Mutating a nanobody against a glutaredoxin domain

The target is a glutaredoxin domain-containing protein from Floricoccus tropicus, and the binder is a nanobody. Every structure and outcome here is a computer prediction, not a measurement.

Target sequence: MQQVTIYTKSNCQPCKILKKHLTSKGIEFQELSIFDYIDELKEAGFRSAPVIKIDDEMFTGLDMNKLKTLLH

Starting design: EVQLVESGGGLVQPGGSLRLSCAASGFTISNYVMAWFRQAPGKEREGVSGIEVGDGDTYYADSVKGRFTISSDNAKNTVYLQMNSLRPEDTAVYYCARLEGWLDIKNPDSEDNYWGKGTLVTVSS

Predicted complex (target, then binder):
């Protein structure tokens, strides 16, 4: 079972698209605010929302092709 | 050259309104997160509001939600902050910024962020 966490912000259209995609595929996820994890996200090379973490790896939440290959 | 020029500051009584403008040059605002920060004497600069101009995504600090509205006019390459129901604690120098990304609104540490010189807002009886 993959552990999926997303890092989002309010009023974020790409975040809504990511959540809709995950929900449509029946994938459970934890949703966290990017603003509560600033240091961790910046150290991983991210500056904006959304970010998705699948197990121990973080990715931009906007790369739908990569998400398709990583989510089972 | 990137330049950000703020205007619209001034003295206003509590409960009043002001509209700040940030005229941008040297780049097109539609590709960036544009933001307003403020700094009161003796305090750290804090992010007040932001807009990702291309898709309209916004951010508001809890202290200003419902009172302040950020907007843009792409034809004028300008960002606005409508400030209503002003309080004495809103007194600060307000800075316009172009941010590298949304995380910089809470902790603006990137050298790729750009700043205006600021406009003073004083809310006092």
């Amino acid at each position: 079972m993959q552990q999926v966490t997303i890092y989002t912000k309010s009023n974020c259209q790409p975040c809504k698209i990511l959540k809709k995609h995950l929900t449509s595929k029946g994938i459970e996820f934890q949703e966290l605010s990017i603003f509560d994890y600033i240091d961790e996200l910046k150290e991983a090379g991210f500056r904006s929302a959304p970010v998705i973490k699948i197990d121990d790896e973080m990715f931009t939440g906007l790369d739908m092709n990569k998400l398709k290959t990583l989510l089972h | 050259e990137v330049q950000l020029v703020e205007s619209g500051g001034g003295l206003v009584q509590p409960g009043g309104s002001l509209r700040l403008s940030c005229a941008a040059s040297g780049f097109t605002i539609s590709n960036y997160v544009m933001a307003w920060f403020r700094q009161a004497p003796g305090k750290e600069r804090e992010g007040v509001s932001g807009i990702e101009v291309g898709d309209g995504d916004t951010y508001y600090a809890d202290s200003v939600k419902g009172r302040f509205t950020i907007s843009s006019d792409n034809a004028k390459n300008t960002v606005y902050l409508q400030m209503n129901s002003l309080r004495p604690e809103d007194t600060a120098v307000y800075y316009c910024a172009r941010l590298e990304g949304w995380l910089d609104i809470k902790n603006p540490d990137s050298e790729d962020n750009y700043w205006g010189k600021g406009t003073l807002v004083t809310v006092s009886s």

Residues are numbered sequentially along each chain, not by an antibody scheme. The starting nanobody holds the target with two loops. In CDR2, Asp57 and Thr58 lie against the target's Lys9 and Asn11 to Gln13, while Tyr59 rests on target Phe35. In CDR3, Trp102 meets target Lys9 and Ser48, and Leu103 nestles among target Ile34, Ile38, Leu41, Lys42 and Arg47. The binder's Glu100, Asp104 and Asp109 all form salt bridges with that arginine, and the two aspartates also reach Lys42.

Each variant is built on the best design so far, called the reference, and compared with it.

1. Asparagine 31 to serine is predicted to be equivalent to the reference. Neither side chain at this CDR1 position keeps a steady contact with the target, and the mutation is not kept.

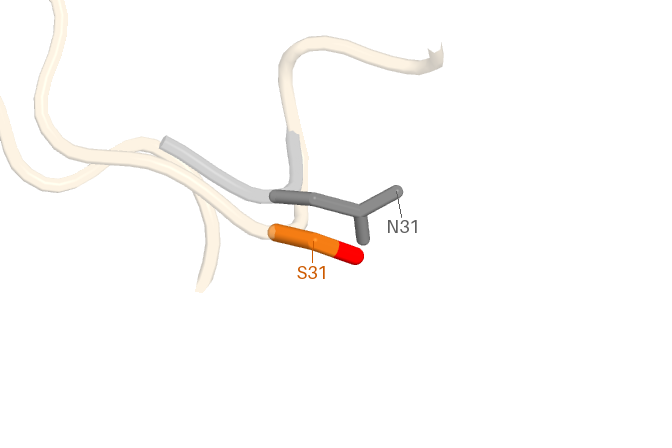
Asparagine 31 to serine, with the old side chain gray and the new one orange; target residues, blue in the close-ups, are too distant to appear here. Throughout, dashed lines are the polar contacts of just the one model drawn; the text counts only contacts that most of the models share.

2. The aspartate 104 to asparagine variant is predicted to perform far worse than the reference. Asparagine has nearly the same shape but no charge, and the variant has no reliable placement on the target. The aspartate's attraction to target Lys42 and Arg47 probably helps anchor CDR3.

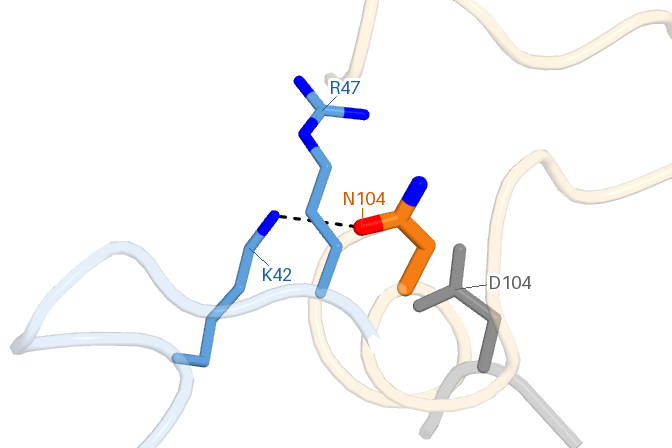
Aspartate 104 to asparagine, beside target Lys42 and Arg47.

3. For aspartate 109 to glutamate, predicted binding is steady. The longer side chain loses the salt bridges to target Lys42 and Arg47, while binder Asn107 gains contact with target Ile38. Either those bridges are dispensable or the new packing offsets them. Aspartate stays.

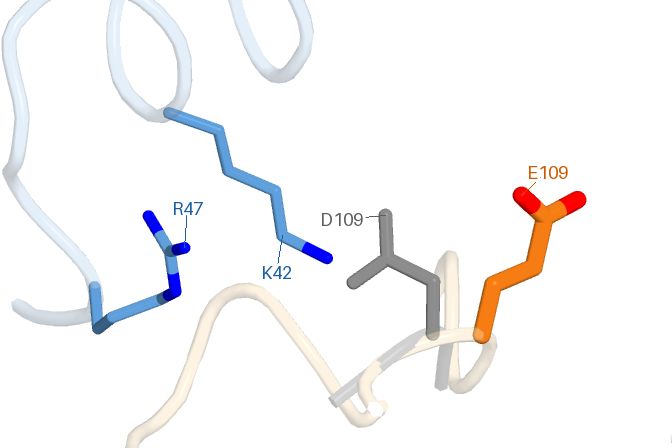
Aspartate 109 to glutamate, with target Lys42 and Arg47.

4. Glycine 56 to serine appears to boost modelled binding, and this variant becomes the reference. Neither residue steadily touches the target, so contacts do not explain the gain. Replacing flexible glycine may help CDR2 hold its shape.

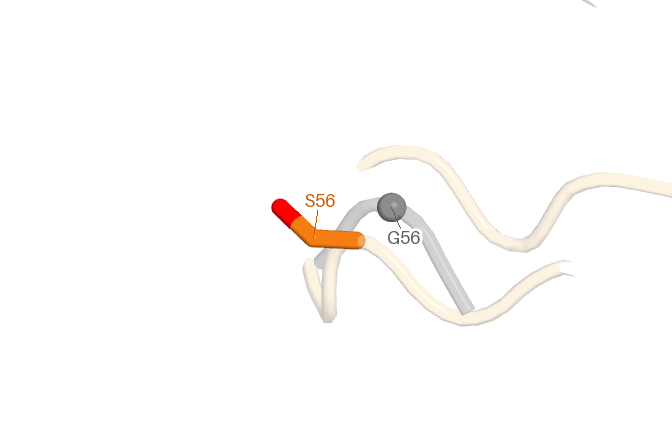
Glycine 56 to serine, with no target residue near enough to draw.

5. Tryptophan 102 to phenylalanine comes out far worse in the prediction. Tryptophan lies against target Lys9 and Ser48, and its backbone hydrogen bonds to Arg47 and Ser48. With phenylalanine, no convincing complex forms, suggesting that the smaller ring cannot support this arrangement.

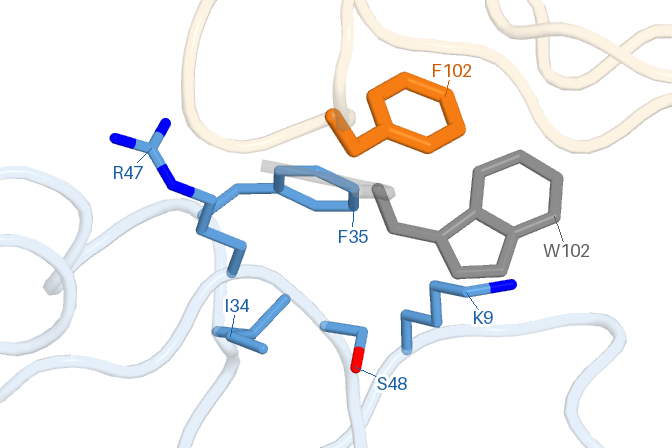
Tryptophan 102 to phenylalanine, among target Lys9, Phe35, Arg47 and Ser48.

6. The aspartate 55 to leucine variant is expected to outperform the reference, and it is carried forward. Both side chains touch target Pro14, so the partner is unchanged. Removing a charge from beside that nonpolar ring may be what helps.

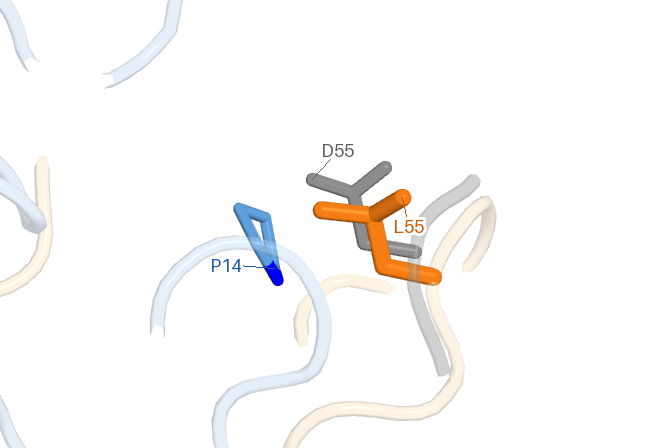
Aspartate 55 to leucine, next to target Pro14.

7. For aspartate 57 to glutamine together with asparagine 107 to serine, predicted binding is much higher, and both join the reference. Asp57 touched target Asn11 and Cys12 and hydrogen bonded to the Gln13 backbone. The longer, neutral glutamine lies against Cys12 and Pro14 and reaches the backbone of target Ala49. Ser107 keeps a backbone hydrogen bond to target Lys42 and adds contact with Ile38, which binder Lys106 lets go. Binder Leu55 now meets target Leu62, and binder Ser56 gains packing and a backbone hydrogen bond with target Gln13. CDR2 seems better seated, although neither mutation can be credited alone.

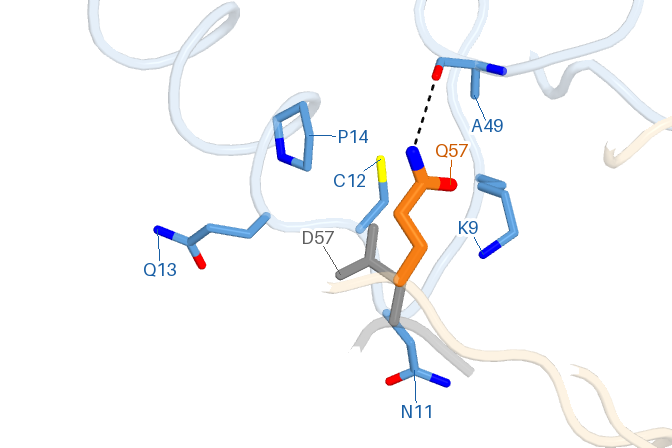
Aspartate 57 to glutamine, with target Asn11, Cys12, Gln13, Pro14 and Ala49.

8. Serine 110 to tryptophan appears to compromise computed binding severely. Serine only grazes target Arg47, and the variant finds no dependable position. A bulky ring might disturb the salt bridges around that arginine.

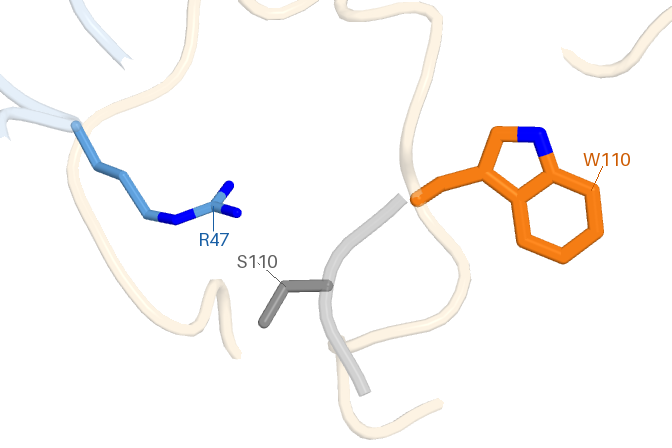
Serine 110 to tryptophan near target Arg47, overlaid on the earlier design's pose.

9. Aspartate 109 to proline plus serine 110 to histidine is predicted to be far worse than the reference. The pair removes an acid facing target Lys42 and Arg47, restricts the backbone and adds bulk next door. No clear binding arrangement emerges, and either mutation could be responsible.

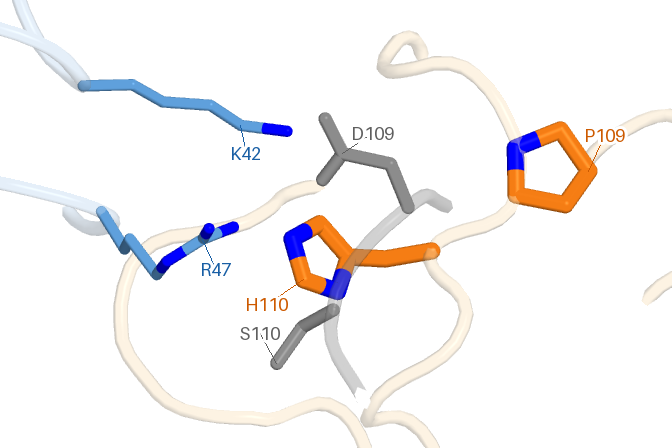
Aspartate 109 to proline and serine 110 to histidine, overlaid on the earlier pose beside target Lys42 and Arg47.

10. The glycine 101 to arginine variant performs far worse in the prediction. Glycine just brushes target Arg47 and Ser48, and the variant's placement is uncertain. A long, positive side chain could crowd the loop or repel Arg47.

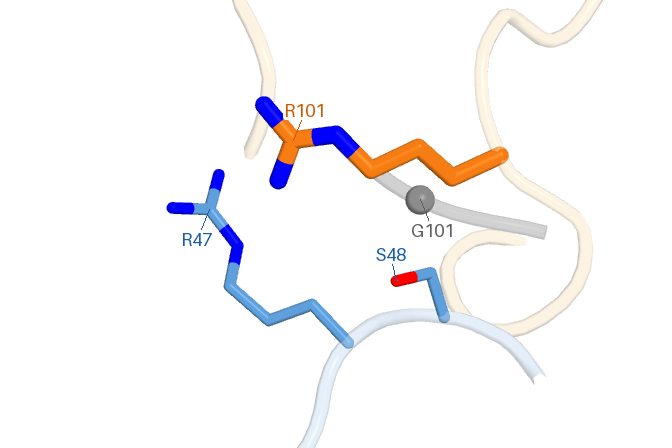
Glycine 101 to arginine, beside target Arg47 and Ser48.

11. For leucine 103 to phenylalanine with serine 110 to glycine, expected binding is much lower. Leucine fits against target Ile34, Ile38 and Leu41, whereas the variant has no well-defined fit. The ring may be too large, or glycine may loosen the loop; the two effects cannot be separated.

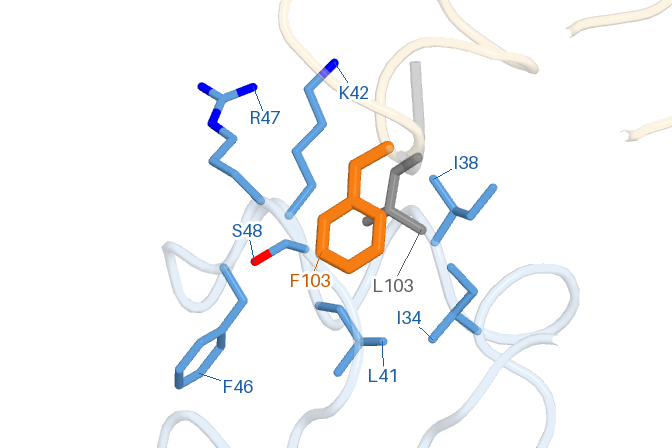
Leucine 103 to phenylalanine, among target Ile34, Ile38, Leu41, Lys42 and Arg47.

12. Leucine 103 to isoleucine appears to weaken predicted binding sharply. The two are equal in size and both hydrophobic, but isoleucine branches closer to the backbone, which here hydrogen bonds to target Arg47. The complex becomes uncertain, suggesting that this pocket selects for shape.

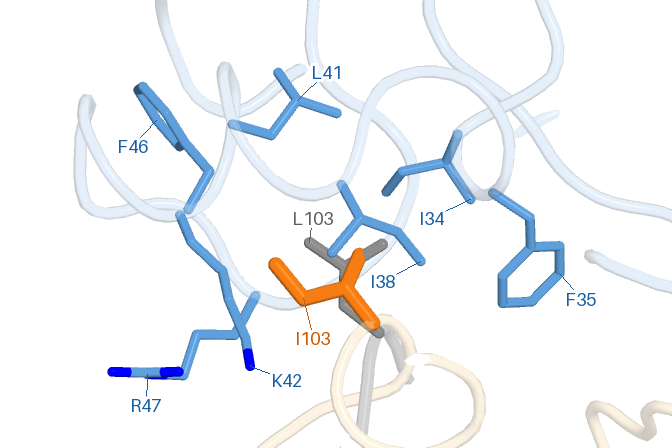
Leucine 103 to isoleucine, with target Ile34, Ile38, Leu41, Lys42 and Arg47.

13. Threonine 58 to valine is computed to match the reference, and is not adopted. The hydrogen bonds to target Lys9 and Asn11 use this residue's backbone, so they survive the loss of the hydroxyl. Valine adds packing against Asn11. Elsewhere, binder Lys106 regains target Ile38, and binder Asp104 loses its bridge to target Lys42.

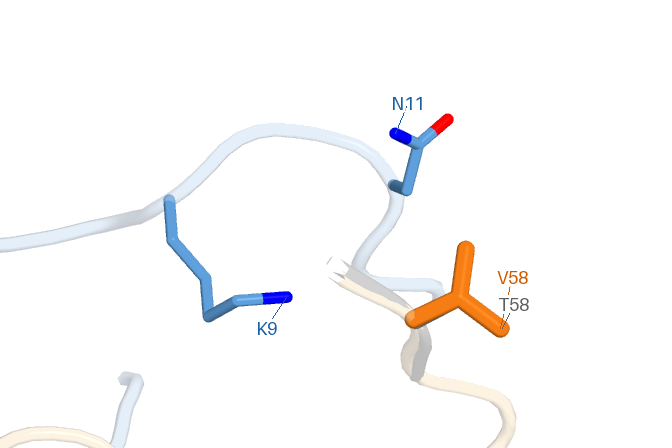
Threonine 58 to valine, beside target Lys9 and Asn11.

14. The leucine 55 to serine variant is predicted to perform on par with the reference, so leucine stays. Serine gives up target Leu62 and only skims Gln13 and Pro14, while binder Lys106 and Asp104 shift contacts as in the previous variant. Leucine's earlier gain may therefore owe more to removing aspartate than to hydrophobic packing.

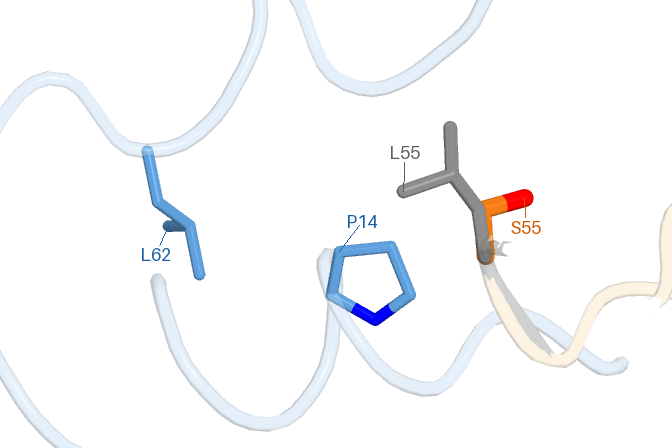
Leucine 55 to serine, with target Pro14 and Leu62.

15. For leucine 55 to phenylalanine with serine 110 to leucine, modelled binding is much lower. Both add bulk, one by target Leu62 and the other by target Arg47, and the nanobody cannot be placed reliably. The tryptophan result makes position 110 a suspect, but does not clear position 55.

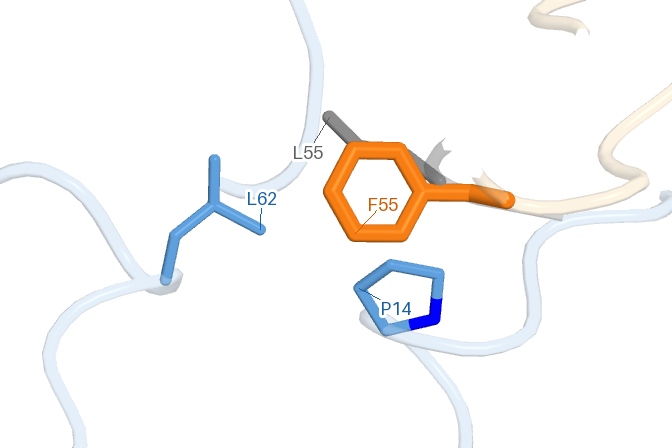
Leucine 55 to phenylalanine, overlaid on the earlier pose near target Pro14 and Leu62.

16. Tryptophan 102 to aspartate appears to damage predicted binding badly. An acid might seem suited to target Lys9 and Arg47, yet no trustworthy complex results. Charge probably cannot replace the broad ring that lies against Lys9 and Ser48.

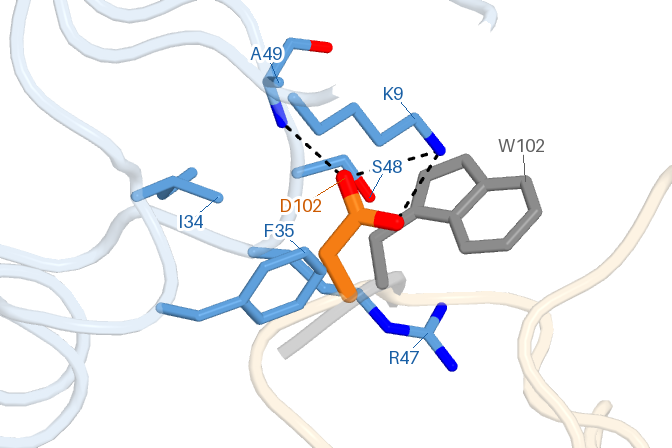
Tryptophan 102 to aspartate, among target Lys9, Arg47, Ser48 and Ala49.

17. Tryptophan 102 to tyrosine is predicted to be far worse than the reference. Tyrosine offers an aromatic ring and a hydrogen bond donor, but again no settled placement emerges. The surface at target Lys9 and Ser48 seems to need the size and shape of tryptophan's double ring.

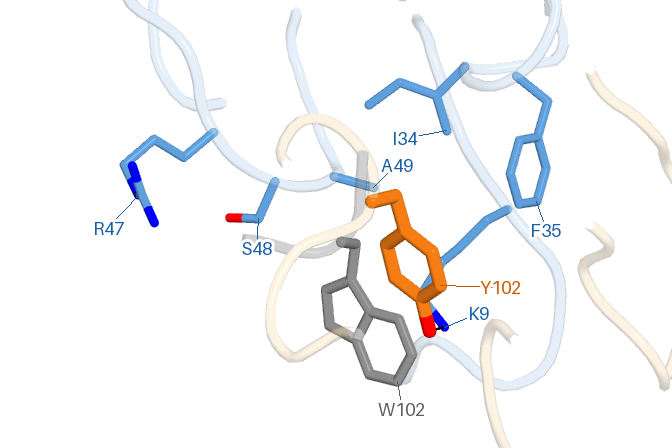
Tryptophan 102 to tyrosine, with target Lys9, Arg47, Ser48 and Ala49.

18. The variant combining serine 56 to phenylalanine and aspartate 109 to tyrosine is expected to perform far worse. Large rings replace a small residue against target Gln13 and an acid paired with target Lys42 and Arg47. The binding geometry is unresolved, and either site could be the cause.

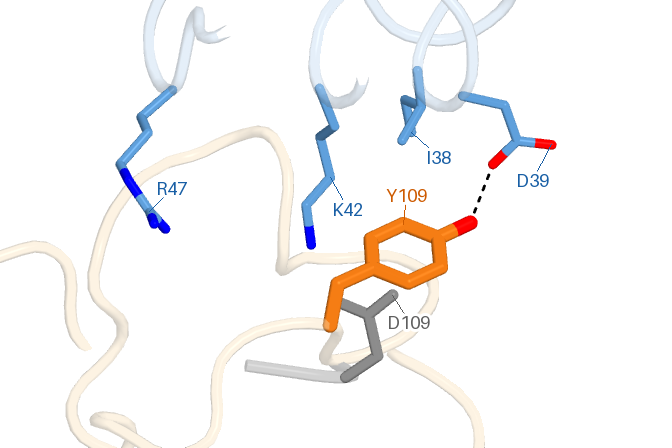
Aspartate 109 to tyrosine, near target Ile38, Asp39, Lys42 and Arg47.

19. For leucine 103 to valine, predicted binding is much lower. Of leucine's partners, the shorter valine keeps only target Ile38. Its backbone hydrogen bond to target Arg47 disappears, as does binder Asp104's salt bridge to that residue. Leucine probably positions the surrounding loop as well as filling the pocket.

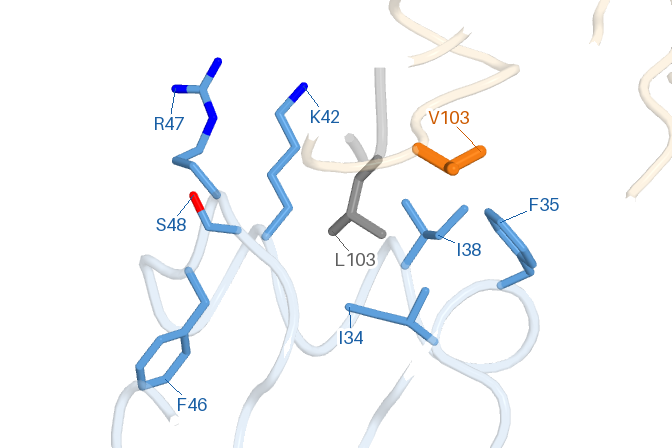
Leucine 103 to valine, among target Ile34, Ile38, Lys42 and Arg47.

The best design overall is variant 7, which has a confidently modelled interface and is predicted to bind far better than the start. It carries aspartate 55 to leucine, glycine 56 to serine, aspartate 57 to glutamine and asparagine 107 to serine.

Final design: EVQLVESGGGLVQPGGSLRLSCAASGFTISNYVMAWFRQAPGKEREGVSGIEVGLSQTYYADSVKGRFTISSDNAKNTVYLQMNSLRPEDTAVYYCARLEGWLDIKSPDSEDNYWGKGTLVTVSS

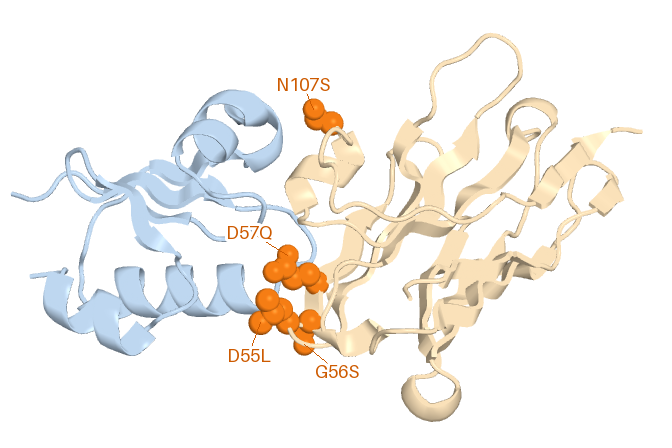
The final complex, with the target pale blue, the binder pale orange and the side chains that differ from the start as orange spheres.

The predictions favor a binder that preserves its CDR3 core: tryptophan at 102 against target Lys9 and Ser48, leucine at 103 in the pocket lined by target Ile34, Ile38 and Leu41, and a negative charge at 104 facing target Arg47. Even conservative replacements fare poorly at these positions. The predictions also argue against arginine at 101 and tryptophan at 110, and every paired mutation that replaces Ser110 does badly too. Position 109 accepts either acid.

CDR2 offers more room for change. There the predictions favor an uncharged residue at 55, serine over glycine at 56, and glutamine at 57 reaching target Ala49, the last tested only alongside serine at 107. At 58, where the backbone makes the hydrogen bonds, threonine and valine serve about equally well.